**Scientist:** A binder at this site has to cover hydrophobic side chains on a set of strands while accommodating the acidic and polar residues around them. The target is a lipocalin-like domain-containing protein from Cytophagales.

Its sequence is: MKRTFNTPLHYLASLLLLLSMFTYACGSKEGKVEGVNMLYGTESKMWKTRREEDASGDKVKQSSEQKQEELRFFANGQYVMTSPTESVNGKYTFDQAAKKITLTPDNGNTANTFDVVTLTDDRLTLRSPSGAELQLEAE

The starting minibinder, 69 residues long, is: SEEELRRLAEEAERLIRSGGDEEEIDRLYREVKALARRIGSEEARRIYERLRNDYVMFKFFRGPYLYNQ

Backbone model:
Amino acid sequence: MKRTFNTPLHYLASLLLLLSMFTYACGSKEGKVEGVNMLYGTESKMWKTRREEDASGDKVKQSSEQKQEELRFFANGQYVMTSPTESVNGKYTFDQAAKKITLTPDNGNTANTFDVVTLTDDRLTLRSPSGAELQLEAE
Amino acid sequence: SEEELRRLAEEAERLIRSGGDEEEIDRLYREVKALARRIGSEEARRIYERLRNDYVMFKFFRGPYLYNQ
Repeated sequence: MKRTFNTPLHYLASLLLLLSMFTYACGSKEGKVEGVNMLYGTESKMWKTRREEDASGDKVKQSSEQKQEELRFFANGQYVMTSPTESVNGKYTFDQAAKKITLTPDNGNTANTFDVVTLTDDRLTLRSPSGAELQLEAE
Repeated sequence: SEEELRRLAEEAERLIRSGGDEEEIDRLYREVKALARRIGSEEARRIYERLRNDYVMFKFFRGPYLYNQ
């Protein structure tokens, strides 16, 4: 049996190969999200920024001030964000099933919600609504 | 005055939300902090503390967190 082909079959094979490459390149940096106790350890745990990426995945240069900023989570549901000049206290909630954390400043009326991409005993990656990622490391 | 304080704080908030220049945001924040201390009223304190919350979040999660990228 003889079939007449033109270029369409070659395009279909190329397209399938491209789709396969695209699917295999996806998501290799997604981390484990462990339990909420990893945020605070025994009583509290301090986190510092290690790396920031914009929504396109490109590294964002950190300032010297940003390298001094700290985020501390407490077992009692409180957090403290500090910089060399300012400190803000608040409360957090962690939705384990949705992998979302919400930070609510004590004196503020604006909550900030992040996707938790990675949470282990020494790694925390937060994704903002814009798609940028902040990678933190436990001290 | 409290009206001037409110105007400065609103401008700082606008820049934070739009991803404006960090140096300008820092300057406005320092002005709001200083003016609120001089005024000393409860309203001035509330204005300052609201801006402080957003300013600290901006400094921690700079441009990638803000609504306009």

**Colleague:** All structures and binding changes here come from computer predictions, not laboratory measurements. At the start, the binder's third helix and the loop after it lay Val56, Met57, Phe60 and Phe61 around target Met81, while its second helix meets target Glu86. This design is the reference until a better variant replaces it.

**Scientist:** Tell me whether Y29L/R50D affects how the binder binds the target.

**Colleague:** It seems to: predicted binding weakens. In the reference, binder Tyr29 hydrogen-bonds to target Glu86, and binder Arg50 grazes target Asn109. The variant cannot be placed reliably, and neither substitution can be blamed alone. The reference stays.

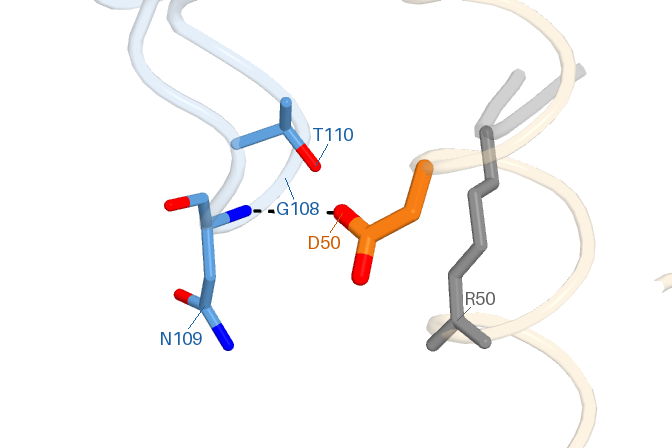
R50D, with the old side chain gray, the new one orange, and target Gly108, Asn109 and Thr110 blue. Each close-up shows one of several predicted models, with close polar atoms joined by dashes; some don't hold up in repeat predictions, and the text doesn't count them.

**Scientist:** Is R50I/G63A expected to enhance or reduce affinity?

**Colleague:** It is expected to enhance it, and becomes the reference. Binder Ile50 only brushes target Asn109, as arginine does. In the binder's loop, Gly63 has no steady partner, whereas Ala63 makes a backbone hydrogen bond to target Glu52 and rests against Asp54. That suggests a better seated loop, though the substitutions are not tested separately.

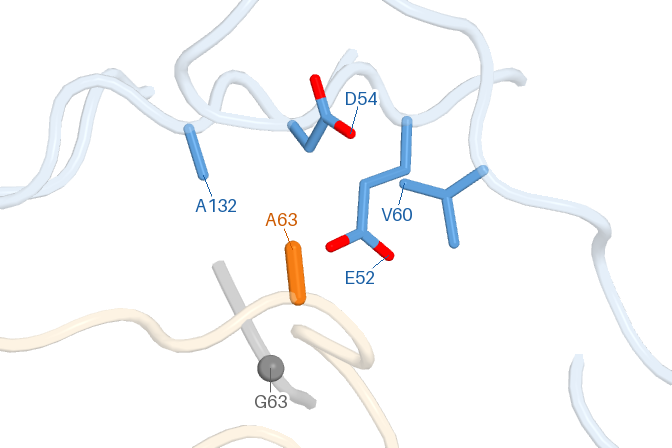
G63A beside target Glu52, Asp54, Val60 and Ala132.

**Scientist:** Does L66I weaken the interaction?

**Colleague:** Yes, the modelled interaction weakens, so leucine stays. Binder Leu66 lightly touches target Asn112, Pro129 and Ser130; isoleucine finds no lasting contact, and binder Arg62 loses its salt bridge to target Glu69. Branching nearer the backbone may disturb the loop.

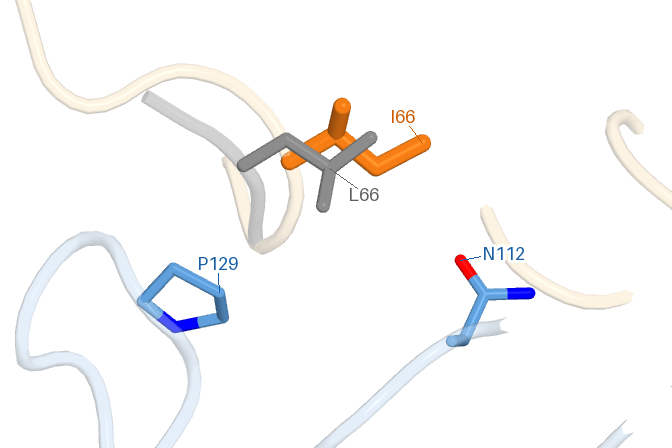
L66I near target Asn112 and Pro129.

**Scientist:** Is Y29F bad news for binding?

**Colleague:** No, the prediction is good news, and Y29F joins the reference. The binder's ring still lies against target Glu86, without the hydroxyl's hydrogen bond. Perhaps that bond scarcely repays the cost of displacing water, but the contacts alone don't explain the gain.

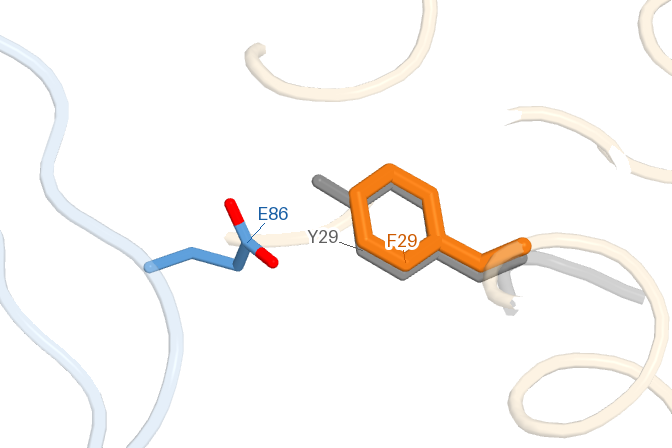
Y29F beside target Glu86.

**Scientist:** Does A63L do anything to binding at all?

**Colleague:** Yes, it is predicted to weaken it, so alanine is kept. Leucine loses alanine's contacts with target Glu52 and Asp54, and binder Arg62 loses its own backbone bond to that glutamate. This part of the loop probably has room only for a small side chain.

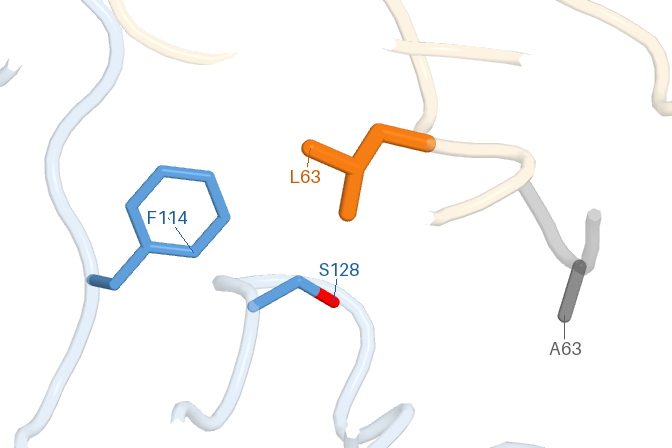
A63L with target Phe114 and Ser128, the old binder laid onto the new pose.

**Scientist:** Does R52N leave binding unchanged?

**Colleague:** No, computed binding drops sharply, and the reference stands. Arg52, in the binder's third helix, lies against target Glu86. With asparagine the binder adopts a different pose, where that residue merely skims target Thr110, Ala111 and Asn112. A short, neutral side chain may be a poor partner for the glutamate.

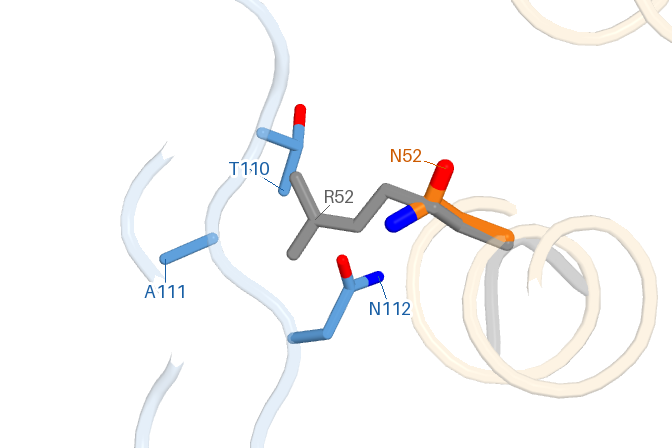
R52N with target Thr110, Ala111 and Asn112, the old binder laid onto the new pose.

**Scientist:** Tell me whether M57F/L66S affects binding.

**Colleague:** It seems to: predicted binding is far weaker, and the pair is dropped. Binder Phe57 keeps methionine's contacts with target Asn112 and Phe114 but loses Met81, while binder Ser66 gives up a faint touch on target Asn112. A rigid ring may fit less well than a flexible chain, although either substitution could be responsible.

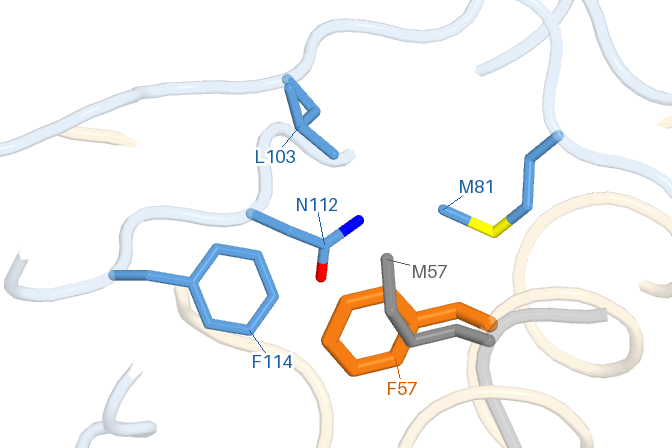
M57F among target Met81, Leu103, Asn112 and Phe114.

**Scientist:** Should Y67R raise or lower affinity?

**Colleague:** It is expected to do neither, so the reference is unchanged. Neither tyrosine nor arginine at this loop position holds steadily to the target, which plausibly explains the indifference.

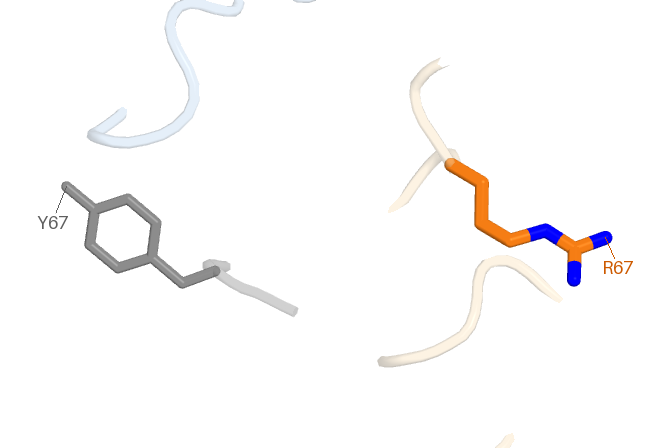
Y67R, the old binder laid onto the new pose, with no target residue close enough to draw.

**Scientist:** Does Y55R weaken the interaction?

**Colleague:** Yes, greatly in the prediction, so tyrosine stays. Tyr55, on the binder's third helix, rests against target Glu86, which Arg55 hardly reaches. Binder Arg52 gains a salt bridge to that glutamate, but binder Tyr48 loses its hydrogen bond there, and binder Phe61 leaves target Ser128 and Ala132. Extra positive charge apparently cannot replace the ring's packing.

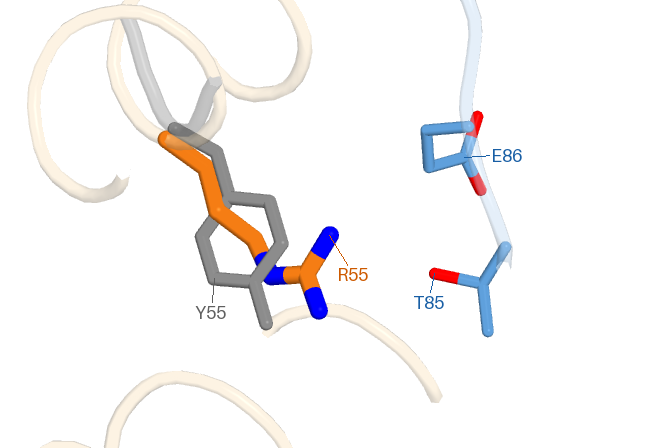
Y55R beside target Thr85 and Glu86.

**Scientist:** I would like to ask whether Y48F/R52K is bad news for binding.

**Colleague:** It is predicted to be neither good nor bad, and is not carried forward. Binder Phe48 lacks tyrosine's hydrogen bond to target Glu86. Binder Lys52 keeps arginine's contact there, adds target Val88 and bonds to the Ser87 backbone. The changes may offset each other, or each may matter little.

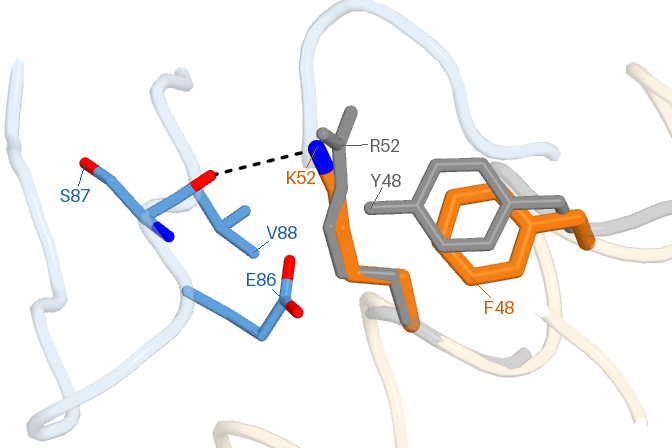
Y48F/R52K with target Glu86, Ser87 and Val88.

**Scientist:** Does F60D/Y65R do anything to binding?

**Colleague:** Yes, it severely weakens modelled binding, and is discarded. In the reference, binder Phe60 nestles among target residues including Leu71, Met81 and Leu134, while binder Tyr65 bonds through its backbone to target Ser128. The variant has no dependable pose. Burying aspartate near target Glu69 and Glu70 is probably costly, but its effect is not isolated.

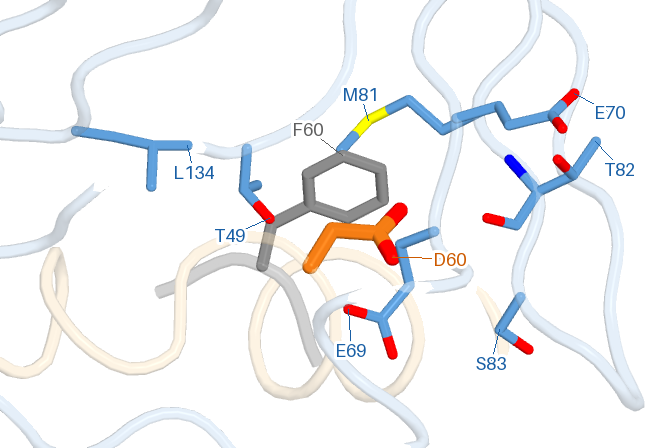
F60D with target Thr49, Glu69, Glu70, Met81 and Leu134, the variant laid onto the earlier pose.

**Scientist:** Does R52H leave binding as it is?

**Colleague:** No, predicted binding falls a long way, so arginine remains. Histidine still contacts target Glu86 and even hydrogen-bonds to it, while binder Tyr48 loses its bond there. That hardly explains so large a fall. Taken with asparagine and lysine, it suggests this position prefers a long, positive side chain.

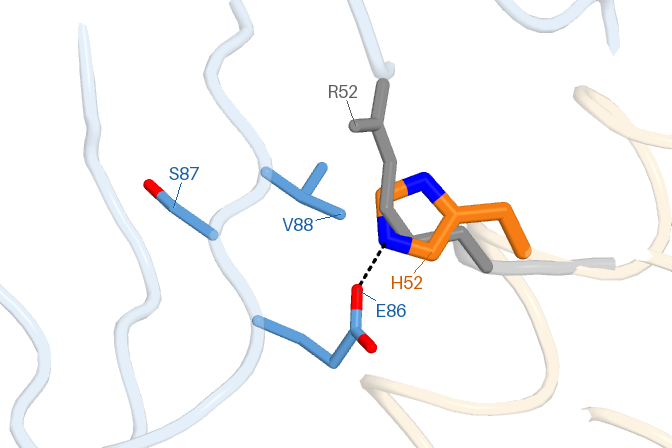
R52H beside target Glu86, Ser87 and Val88.

**Scientist:** Tell me whether P64Y affects binding.

**Colleague:** It seems to: predicted binding improves, making this the reference. Binder Pro64 offers a backbone hydrogen bond to target Ser130. Tyrosine instead spreads across target Asn112, Phe114, Ser128 and Pro129 and bonds to the Thr113 backbone, while binder Leu66 takes over the bond to target Ser130. The gain likely comes from covering more surface while retaining that polar link.

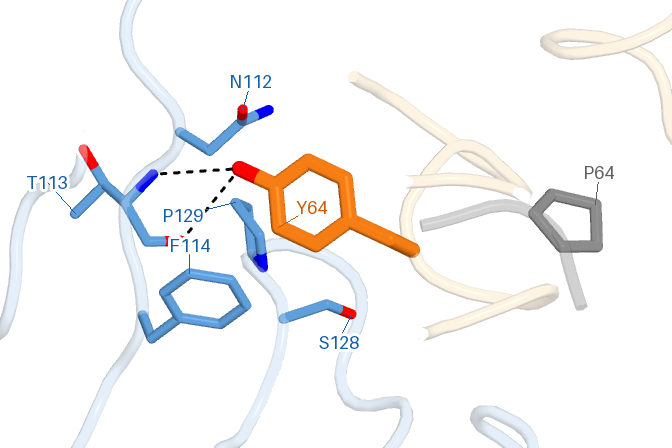
P64Y with target Asn112, Thr113, Phe114, Ser128 and Pro129, the old binder laid onto the new pose.

**Scientist:** Is I50L/F61N expected to be affinity-enhancing or affinity-reducing?

**Colleague:** Expected to be strongly reducing, so neither is kept. Binder position 50 stays on the fringe with either side chain. Binder Phe61, however, contacts target Glu52, Phe114, Ser128, Ala132, Glu133 and Leu134, and asparagine retains only Leu134. Losing the ring is the likelier cause, though the pairing leaves that unproven.

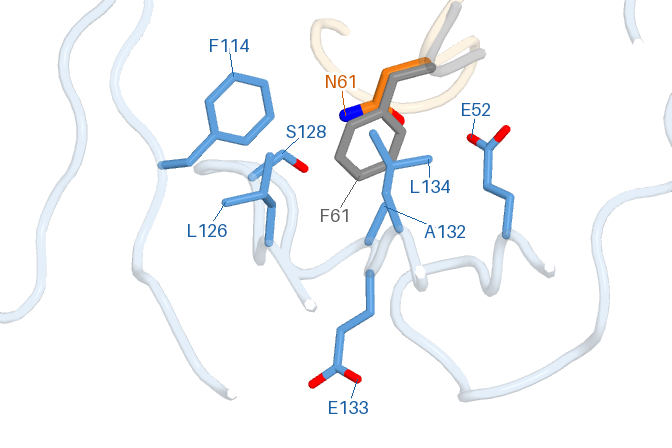
F61N among target Glu52, Phe114, Ser128, Ala132 and Leu134.

**Scientist:** Does F29Q/R62K weaken the interaction?

**Colleague:** Yes, the computed interaction is much weaker, and the reference holds. There, binder Phe29 leans on target Glu86, while binder Arg62 touches target Val60 and hydrogen-bonds to Glu52 and Ser63. The variant's placement is too uncertain to show whether the missing ring or the missing guanidinium group matters more.

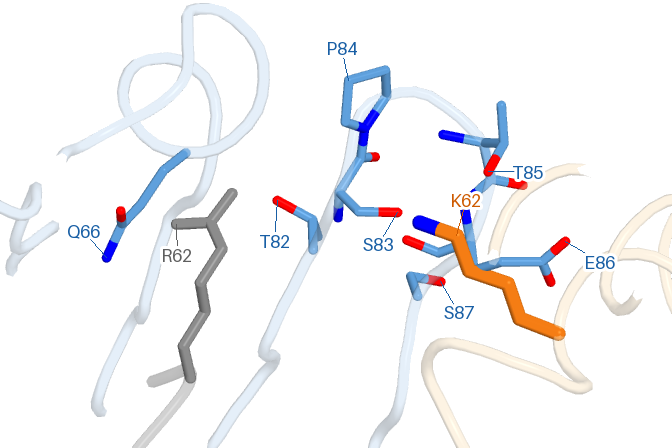
R62K with target Gln66 and Thr82 through Ser87, the variant laid onto the earlier pose.

**Scientist:** Would F60Y be bad news for binding?

**Colleague:** Neither good nor bad, by the prediction, so phenylalanine stays. Tyrosine preserves the packing against target Leu71, Met81, Leu134 and Leu136, gaining a hydrogen bond to the Trp47 backbone while the bond to Gln66 disappears. The shared ring seems to be what counts.

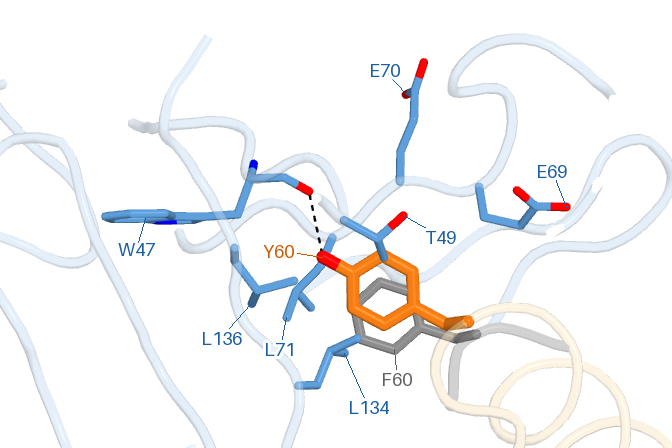
F60Y among target Trp47, Thr49, Leu71, Leu134 and Leu136.

**Scientist:** Does M57Y do anything to binding at all?

**Colleague:** Yes, it is predicted to weaken it greatly, so methionine stays. Tyrosine hydrogen-bonds to target Tyr79 and reaches Leu103 and Pro105, but loses Phe114. Binder Phe61 also shifts from target Glu52 and Ser128 toward Met81 and Leu126. As in the variant with phenylalanine here, a bulky ring may upset the surrounding fit.

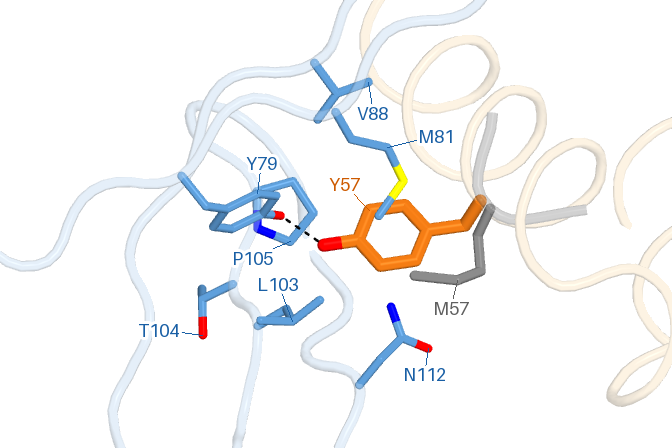
M57Y among target Tyr79, Met81, Leu103, Pro105 and Asn112.

**Scientist:** Which design comes out best overall?

**Colleague:** The one carrying Y29F/R50I/G63A/P64Y, predicted to bind far better than the start.

Its sequence is: SEEELRRLAEEAERLIRSGGDEEEIDRLFREVKALARRIGSEEARRIYEILRNDYVMFKFFRAYYLYNQ

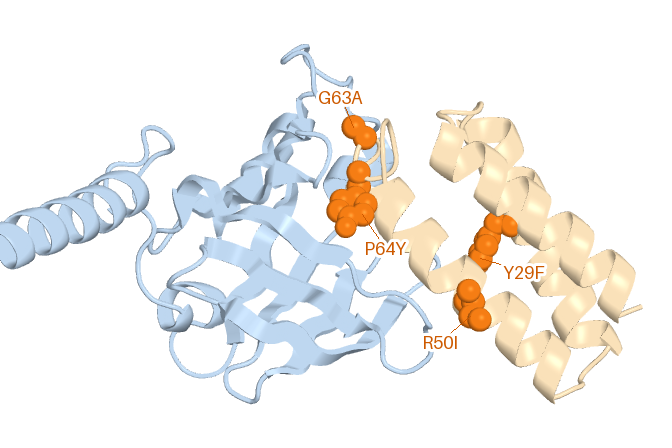
The whole final complex, with the target pale blue, the binder pale orange and side chains that differ from the start as orange spheres.

**Scientist:** What does this target want from a binder?

**Colleague:** The predictions favor a hydrophobic center of binder Val56, flexible Met57 and aromatic rings at 60 and 61, covering target Met81, Phe114 and Leu134. In the binder's loop, they favor a small residue at 63 and tyrosine at 64, with Arg62 and Leu66 retained. Around target Glu86, they favor binder Phe29, Tyr55 and a long, positive side chain at 52, alongside the salt bridge from binder Lys33.

They argue against bulk at binder position 63, isoleucine at 66, asparagine or histidine at 52, arginine at 55 and a ring at 57. Removing the rings at 29, 60 or 61 also looks risky, though that evidence comes from paired substitutions. A new hydrogen bond or salt bridge is no guarantee of better predicted binding, especially when it costs existing packing.